The target was an HMA domain-containing protein from Flavobacteriaceae, and the sequence used may represent one domain of it. The binding site was a largely helical surface with flanking loops, and the binder was a nanobody, numbered sequentially rather than by an antibody scheme. All structures and outcomes described here were computed, and none was measured.

Target sequence: MLPPFRSEIRNSPSQQTIKIYLSDESLDANIKSHLEHFTEIESIEITDTIEQNRADENLTIILKDSVDINRMKASIDSSLWWYFERDMADD

Starting nanobody: QVQLVESGGGLVQPGGSLRLSCAASGFTFSIYMMNWYRQVPGQGLEWVTSIGSTGNTYYADSVKGRFTVSRDNPKSTVSLQMNSLKPEDTGVYYCMAITRSPNPTSHWGQGTQVTVSS

Folding the sequences together gives this model.
């Protein structure tokens, strides 16, 4: 079964970000609310992908300075896998 | 206050076995999912295995059948039995604890080195 999400590190010279792609775009707000509890996160933006980009970059996670981005990606991935296992168990 | 301490790493020949342990303190262990990650040179962190708060286990395909994760909630420990070790299993193994509710937080250990080499 394909995973319900995928994550990707995207660094820029000025900013550490993690992109989240959701199989179910209706969950954007729920996933944002879940992840906002991580104190390492500066902000989470829901990306409007309708106009130009068919790839669904649903969420952009901006990390605070000095956060270990590899560890943060692992923490987010584990948190989301647990989230989807519990909330999608009725399938 | 919060502490995760890994132990049991070492040098072992291919085909050998090691048992890693992670001792936790400073948080309510029983409500956390426990995870093992490894740092493979040049590839960042790779997920190895997870064990949920109720004992469900999950394994990366590369270790399935060779590794067994377990937890002992009264002792606040998680263990990783690694059998049939390969050179590709070489890396620093990290224990990580995370909870979904009420606030997702993660805690990381400092790691234990596993080296599989003849």
């Amino acid at each position: 079964m394909l995973p319900p999400f995928r994550s990707e590190i995207r660094n820029s010279p000025s900013q550490q970000t993690i992109k989240i792609y959701l199989s179910d775009e209706s969950l954007d707000a729920n996933i944002k609310s879940h992840l906002e509890h991580f104190t390492e996160i500066e902000s989470i933006e829901i990306t409007d992908t309708i106009e130009q980009n068919r790839a669904d970059e649903n969420l952009t996670i901006i990390l605070k300075d000095s956060v270990d981005i590899n560890r943060m990606k692992a923490s987010i991935d584990s948190s989301l896998w647990w989230y989807f296992e519990r909330d999608m168990a009725d399938d | 206050q919060v502490q995760l301490v890994e132990s049991g790493g070492g040098l072992v020949q291919p085909g050998g076995s090691l048992r890693l342990s992670c001792a936790a303190s400073g948080f309510t262990f029983s409500i956390y999912m426990m995870n093992w990650y490894r740092q493979v040179p040049g590839q960042g962190l790779e997920w190895v295995t997870s064990i949920g708060s109720t004992g469900n286990t999950y394994y990366a395909d590369s270790v399935k059948g060779r590794f067994t994760v377990s937890r002992d909630n009264p002792k606040s420990t998680v263990s990783l039995q690694m059998n049939s070790l390969k050179p590709e299993d070489t890396g620093v193994y990290y224990c990580m604890a995370i909870t979904r509710s009420p606030n997702p937080t993660s805690h990381w250990g400092q790691g234990t080195q596993v080296t599989v080499s003849s």

The site included target H34, H37 and F38 and a helical stretch from N70 to W82, followed by E85 in a loop. Each trial introduced several mutations into the best design so far and was compared with it, so explanations involving any single mutation are inferences. Mutations were discarded unless noted as kept.

## Trial 1

Three CDR3 residues changed: I to Y at position 98, R to I at 100 and P to L at 104. I98 had packed against target F38, S75, S78 and S79, R100 against target W82 and R86 with a salt bridge to D87, and P104 against target H34, H37 and F38.

The variant came out behind in the prediction. L104 preserved the proline's contacts, but Y98 lost target S75 and S78, I100 had no stable partner and the nanobody shifted. The tyrosine may have been too bulky to sit against the helix.

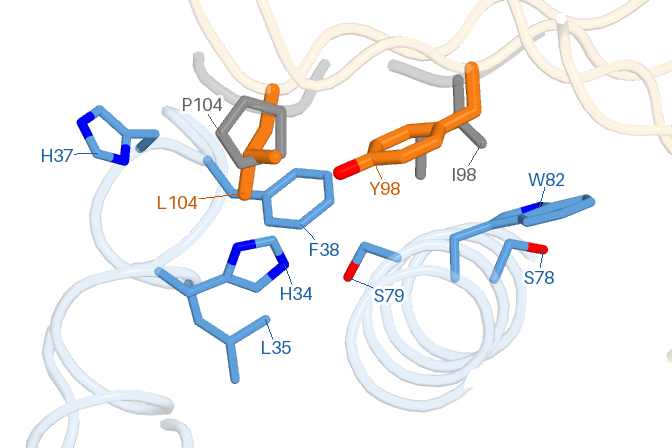
P to L at 104 and I to Y at 98 near target H34, H37, F38 and S79, with old side chains gray, new ones orange and target residues blue. Here and below, any dashes link polar atoms that lie close in one sampled model; the discussion ignores those that don't recur across predictions.

## Trial 2

The mutations were Y to R at position 58, R to S at 100, P to E at 104 and S to G at 106. Y58 had hydrogen-bonded to target E85 and S106 to target S75, while R100 lay on target W82 and P104 beside target H37.

Predicted affinity was essentially unchanged. R58 moved onto target W81, S100 still touched W82, and G106 gave up its hydrogen bond. New hydrogen bonds, including one between the backbones of E104 and target H37, may have offset the losses.

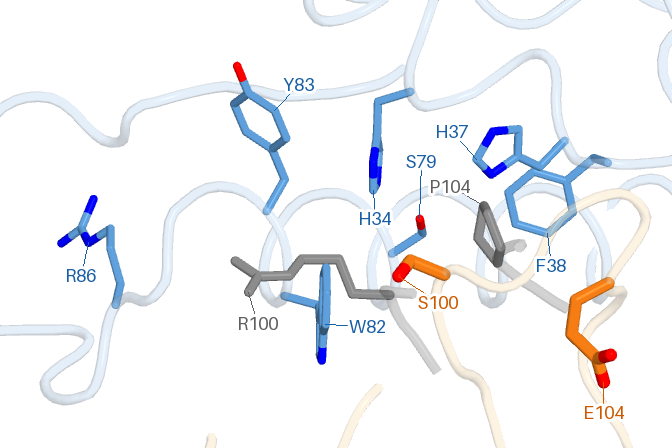
R to S at 100 and P to E at 104 near target H37, F38, W82 and R86.

## Trial 3

This trial combined I to S at position 98, R to M at 100, N to Q at 103 and P to M at 104. I98 and P104 had both packed on target F38, R100 on target W82, and N103 had hydrogen-bonded to target H37.

Predicted affinity fell. M100 and Q103 kept some packing, but S98 offered only a hydrogen bond to target S78, and M104 found no lasting contact. Leaving the hydrophobic ring of F38 without these partners was a likely cost.

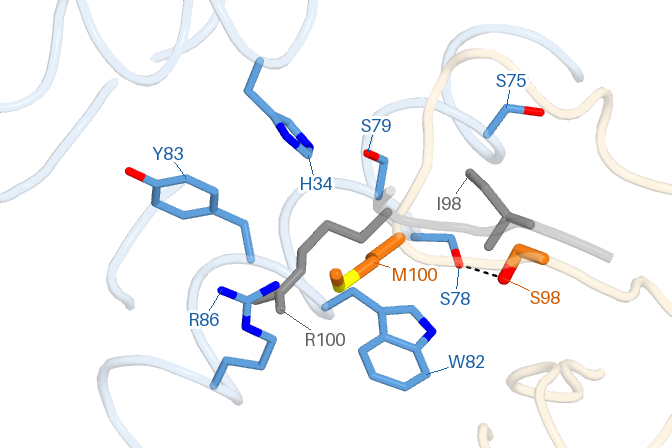
R to M at 100 and I to S at 98 near target S78, S79 and W82.

## Trial 4

The changes were Y to P at position 32, T to Q at 99 and P to I at 102. Y32 and T99 had only grazed target W82, as P102 had target H37.

The set was predicted to be harmful. The new residues added no packing, and elsewhere binder M33, R100 and N103 each lost some. Moving prolines into and out of the loops may have altered their shape.

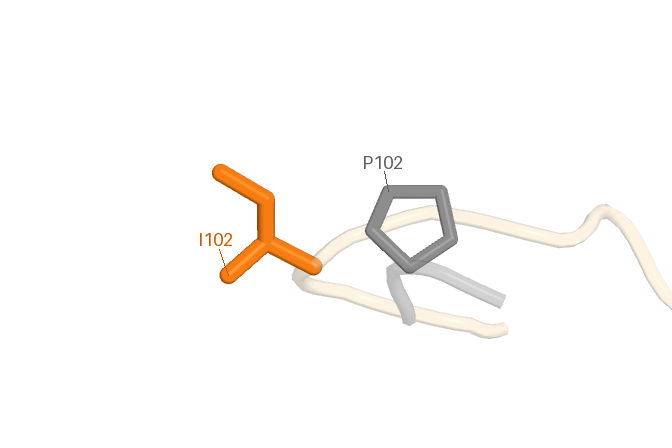
P to I at 102, with no target residue near enough to be drawn.

## Trial 5

Here the mutations were N to R at position 35, I to V at 98 and S to P at 106. N35 had lightly touched target S78, I98 had packed beside that serine, and S106 had hydrogen-bonded to target S75.

The variant came out far behind in the prediction, and no reliable binding geometry emerged. Arginine may have been too long for the space at S78, and proline could not supply the serine's hydroxyl.

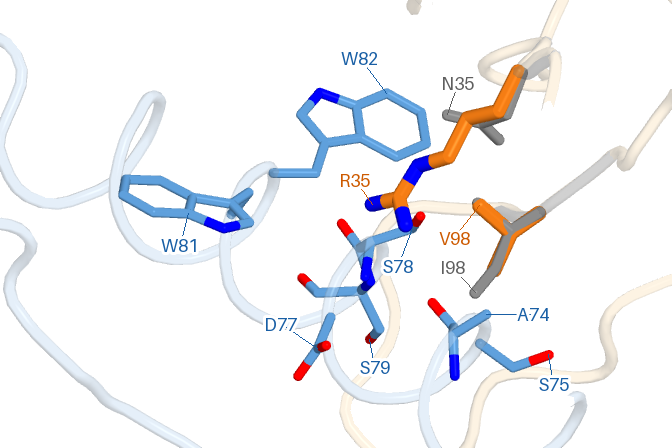
I to V at 98 and N to R at 35, laid onto the earlier design's pose near target S75, S78 and W81.

## Trial 6

CDR3 received I to L at position 98, N to E at 103, P to L at 104 and T to I at 105. I98 and P104 had packed on target F38, which T105 only brushed, and N103 had hydrogen-bonded to target H37.

Predicted affinity rose, and all four mutations were kept. L98 packed on target F38, S78 and S79, L104 on target H34, H37 and F38, and binder M96 now reached target S75. E103 and I105 made little or no contact. The paired leucines probably suited the aromatic patch, although L104 had not rescued trial 1.

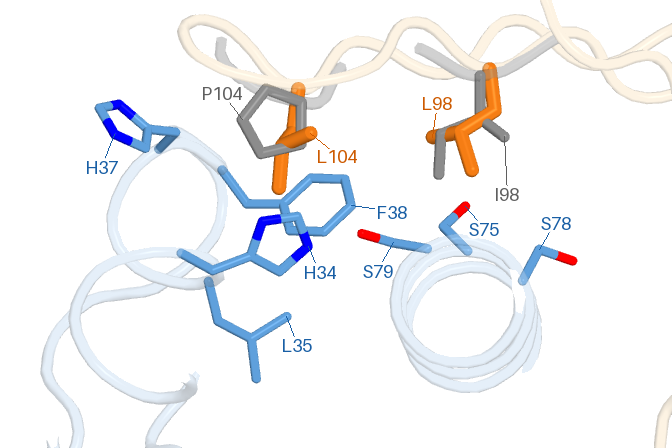
I to L at 98 and P to L at 104 near target H34, H37, F38 and S79.

## Trial 7

The next variant carried T to D at position 99, P to Y at 102, L to R at 104 and I to E at 105. T99 had grazed target W82, the P102 backbone had hydrogen-bonded to target H37, L104 had covered the aromatic patch, and I105 had no regular partner.

Predicted affinity fell sharply, even though Y102 packed on target H37 and R104 hydrogen-bonded to target H34. Likely penalties were a charged side chain against target F38 and repulsion between E105 and target E40.

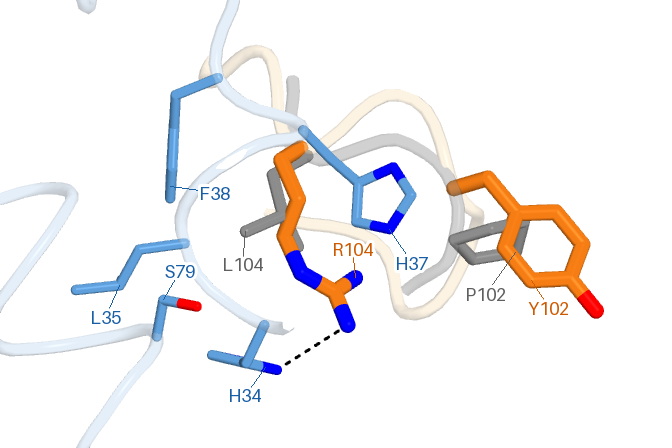
L to R at 104 and P to Y at 102 near target H34, H37 and F38.

## Trial 8

The mutations were M to F at position 33, S to R at 101, E to V at 103 and S to I at 106. M33 had rested on target W82, S101 and S106 had hydrogen-bonded to target H34 and S75 respectively, and E103 had skimmed target H37.

Together they were predicted to be very harmful. F33 packed on target W81 and W82, and I106 on target F38 and S75, but both serine hydrogen bonds vanished. The nanobody shifted and L98 left F38, suggesting that the added bulk displaced existing packing.

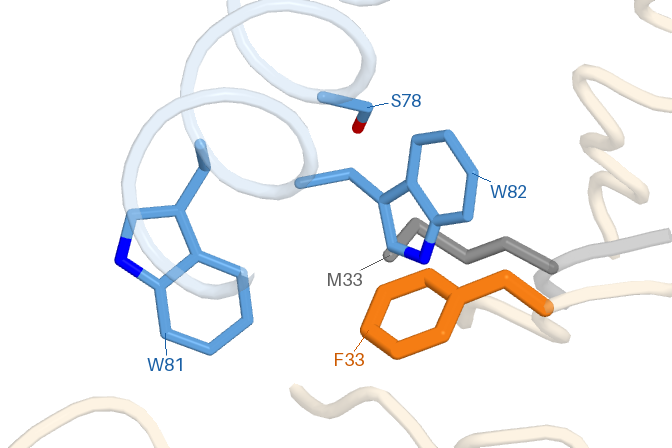
M to F at 33 near target S78, W81 and W82.

## Trial 9

This trial introduced Y to H at position 58, S to R at 101 and L to N at 104. Y58 had hydrogen-bonded to target E85 and S101 to target H34, and L104 had packed on target H34, H37 and F38.

The prediction put the variant far behind. H58 kept only packing on E85, R101 formed a salt bridge with target D91, and N104 hydrogen-bonded to the backbone of target H34. These polar gains apparently did not make up for the losses, among them leucine's hydrophobic surface.

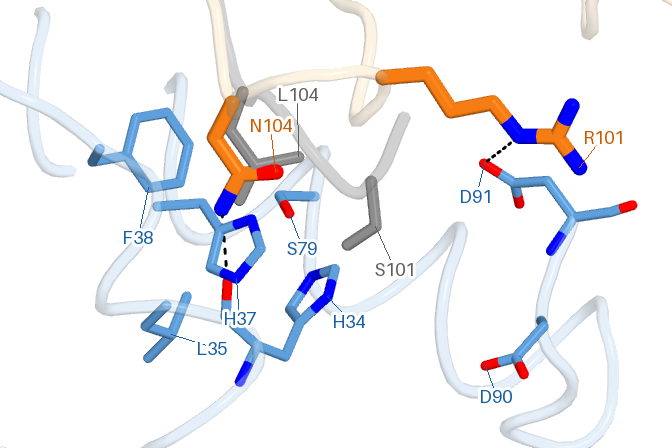
L to N at 104 and S to R at 101 near target H34, F38 and D91.

## Trial 10

The changes were M to V at position 33, M to Q at 96 and L to M at 98. M33 had packed on target W82, M96 on target S75, and L98 on target F38, S78 and S79.

Predicted affinity declined. V33 still touched W82 and Q96 hydrogen-bonded to S75, but M98 lost S78 and S79, and binder Y37 lost its hydrogen bond to target S78. A looser fit along this helix was a plausible cause.

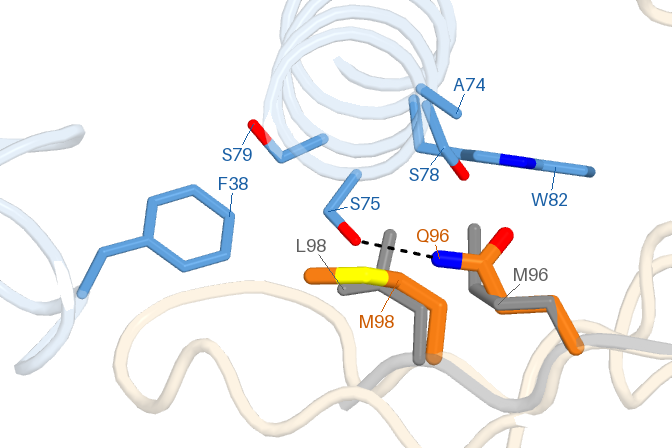
L to M at 98 and M to Q at 96 near target F38, S75 and S78.

## Trial 11

CDR1 received Y to H at position 32, M to V at 33 and N to R at 35. M33 had packed on target W82, while Y32 and N35 had only brushed target W82 and S78 respectively.

Predicted affinity dropped steeply, and the complex could not be modelled with confidence. V33 had allowed a defined complex in trial 10, so suspicion fell on R35, shared with trial 5.

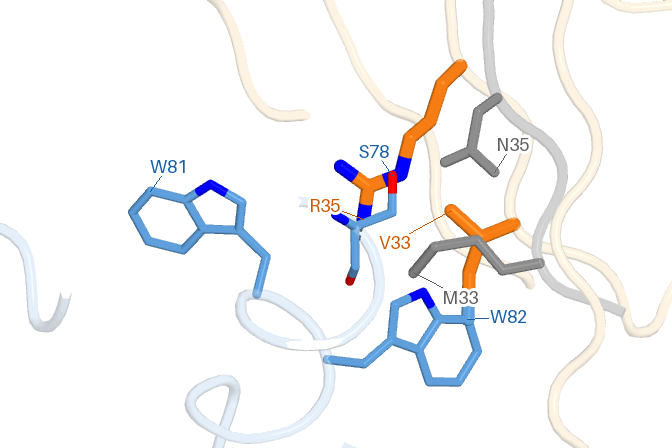
N to R at 35 and M to V at 33 near target S78, W81 and W82.

## Trial 12

The mutations were I to P at position 31, N to G at 35, S to N at 53 and Y to F at 58. I31 and S53 had grazed target W82, N35 had grazed target S78, and Y58 had hydrogen-bonded to target E85.

The combination was predicted to be harmless, with no clear benefit. F58 still packed on E85, while the other new residues had no stable contacts. The tyrosine hydroxyl therefore seemed dispensable, and position 35 appeared to tolerate a smaller residue.

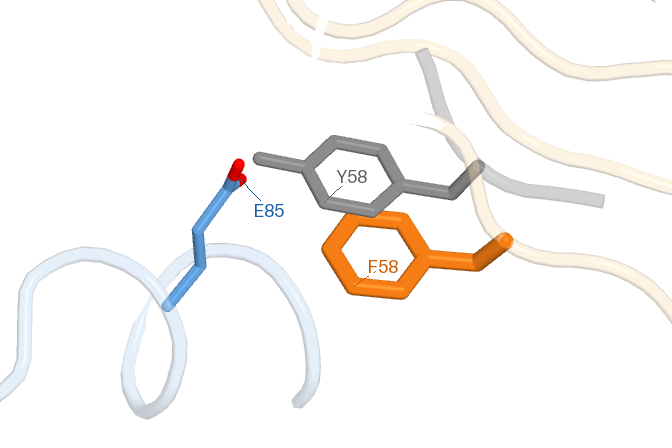
Y to F at 58 beside target E85.

## Trial 13

This variant had Y to F at position 32, G to S at 52 and S to G at 101. Y32 had skimmed target W82, G52 had no regular partner, and S101 had hydrogen-bonded to target H34.

It came out ahead in the prediction, and all three mutations were kept. None of the new residues touched the target consistently, so contacts did not explain the gain. Glycine may have eased the turn in CDR3.

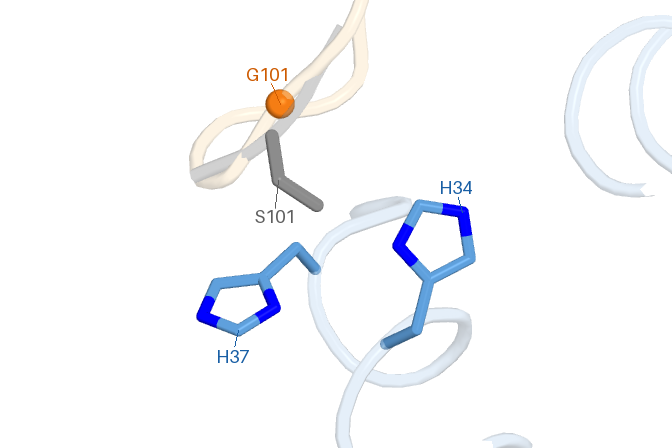
S to G at 101 near target H34 and H37.

## Trial 14

The changes were Y to I at position 58, L to S at 98 and R to N at 100. Y58 had packed on target E85, L98 on target F38, S78 and S79, and R100 on target W82.

A large fall in predicted affinity followed. I58 moved to target W81 and M88, and N100 added a hydrogen bond to target H34. As in trial 3, S98 hydrogen-bonded to target S78 but left F38, probably being too small and polar to replace leucine. Binder Y37 and W108 also lost hydrogen bonds to the helix.

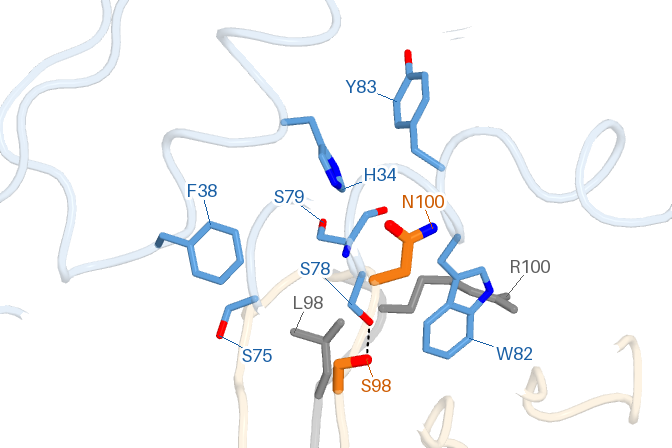
R to N at 100 and L to S at 98 near target H34, F38, S78 and W82.

## Trial 15

Here the mutations were N to H at position 35, T to V at 99 and S to F at 106. N35 and T99 had lightly touched target S78 and W82 respectively, and S106 had hydrogen-bonded to target S75.

The set was predicted to be severely harmful, leaving no dependable model of the complex. Rings at 35 and 106 may have crowded the helix, consistent with earlier enlargements at both positions.

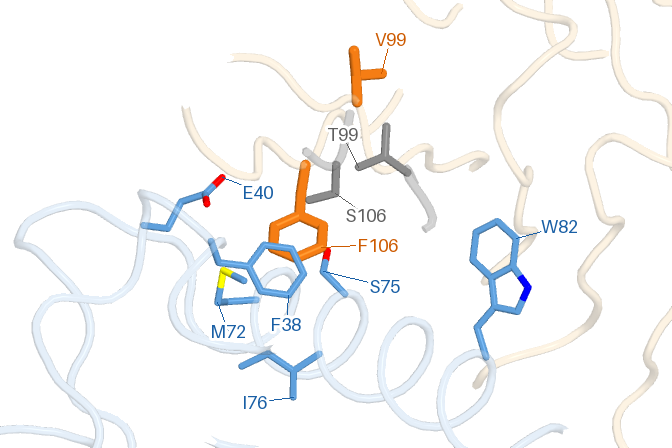
S to F at 106 and T to V at 99, laid onto the earlier design's pose near target F38, S75 and W82.

## Trial 16

This trial combined S to G at position 50, R to K at 100, P to Q at 102 and I to V at 105. S50 had no stable contact, R100 had packed on target W82 and P102 on target H37, and I105 had brushed target F38.

The variant finished far behind in the prediction. K100 stayed on W82 and gained a salt bridge to target D91, while Q102 kept the backbone hydrogen bond to H37 but not the packing. These modest changes hardly explained so large a loss, though proline may have held the loop in shape.

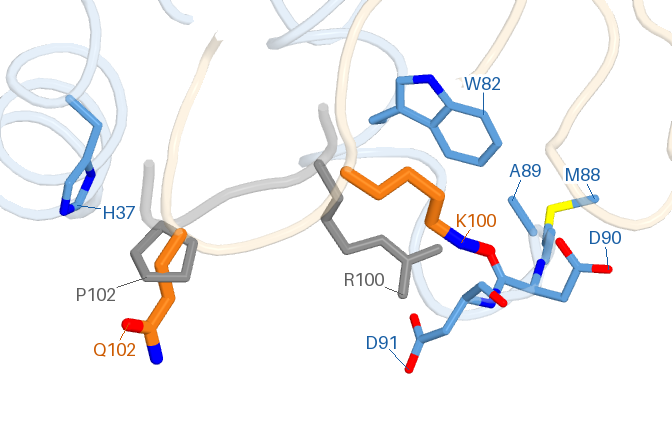
R to K at 100 and P to Q at 102 near target H37, W82 and D91.

## Trial 17

The mutations were L to Y at position 98, R to P at 100 and L to P at 104. Both leucines had packed on target F38, L104 also on target H34 and H37, and R100 on target W82.

Predicted affinity fell substantially. Y98 hydrogen-bonded to target S79 but left F38, P104 lost H34, and P100 remained on W82. Binder M33, P102 and W108 also lost contacts, suggesting that the tyrosine and added prolines disturbed how CDR3 sat on the target.

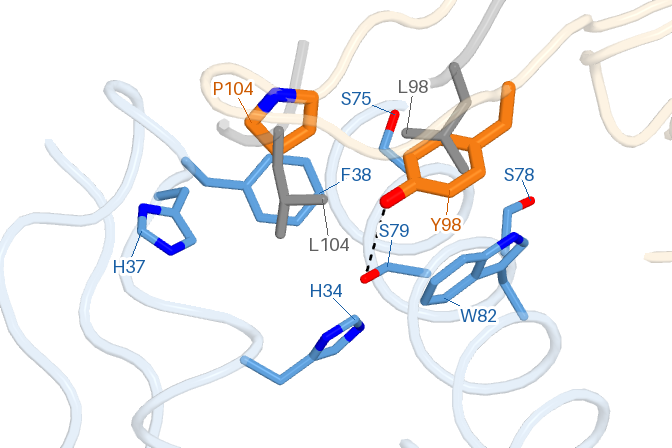
L to Y at 98 and L to P at 104 near target H34, F38, S78 and S79.

## The final design and the target's preferences

The best design overall came from trial 13 and included the mutations of trial 6. It came out far ahead of the starting nanobody in the prediction, with moderate confidence in the modelled interface.

Final nanobody: QVQLVESGGGLVQPGGSLRLSCAASGFTFSIFMMNWYRQVPGQGLEWVTSISSTGNTYYADSVKGRFTVSRDNPKSTVSLQMNSLKPEDTGVYYCMALTRGPELISHWGQGTQVTVSS

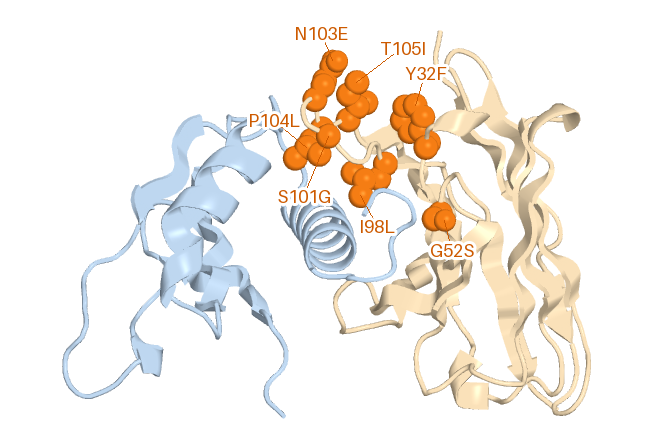
The final complex, with the target pale blue, the binder pale orange and side chains that differ from the start as orange spheres.

The predictions favored hydrophobic cover for target H34, H37 and F38 and the adjacent S78 and S79, supplied by leucines at binder positions 98 and 104, with P102 against H37. Along the helix from target N70 to S78, the design relied on binder Y37, L45, M96, S106 and W108, combining packing with hydrogen bonds to target A74, S75 and S78. Binder M33 and R100 covered target W82, and Y58 packed on target E85, where phenylalanine also appeared acceptable.

The predictions also favored small residues at binder positions 35, 101 and 106. They argued against tyrosine or serine at 98, arginine or asparagine at 104, replacing the proline at 102, and an acidic residue at 105 near target E40, although none of these was tested alone. Variants that gained salt bridges or hydrogen bonds never came out ahead in the prediction when they gave up hydrophobic packing around target F38.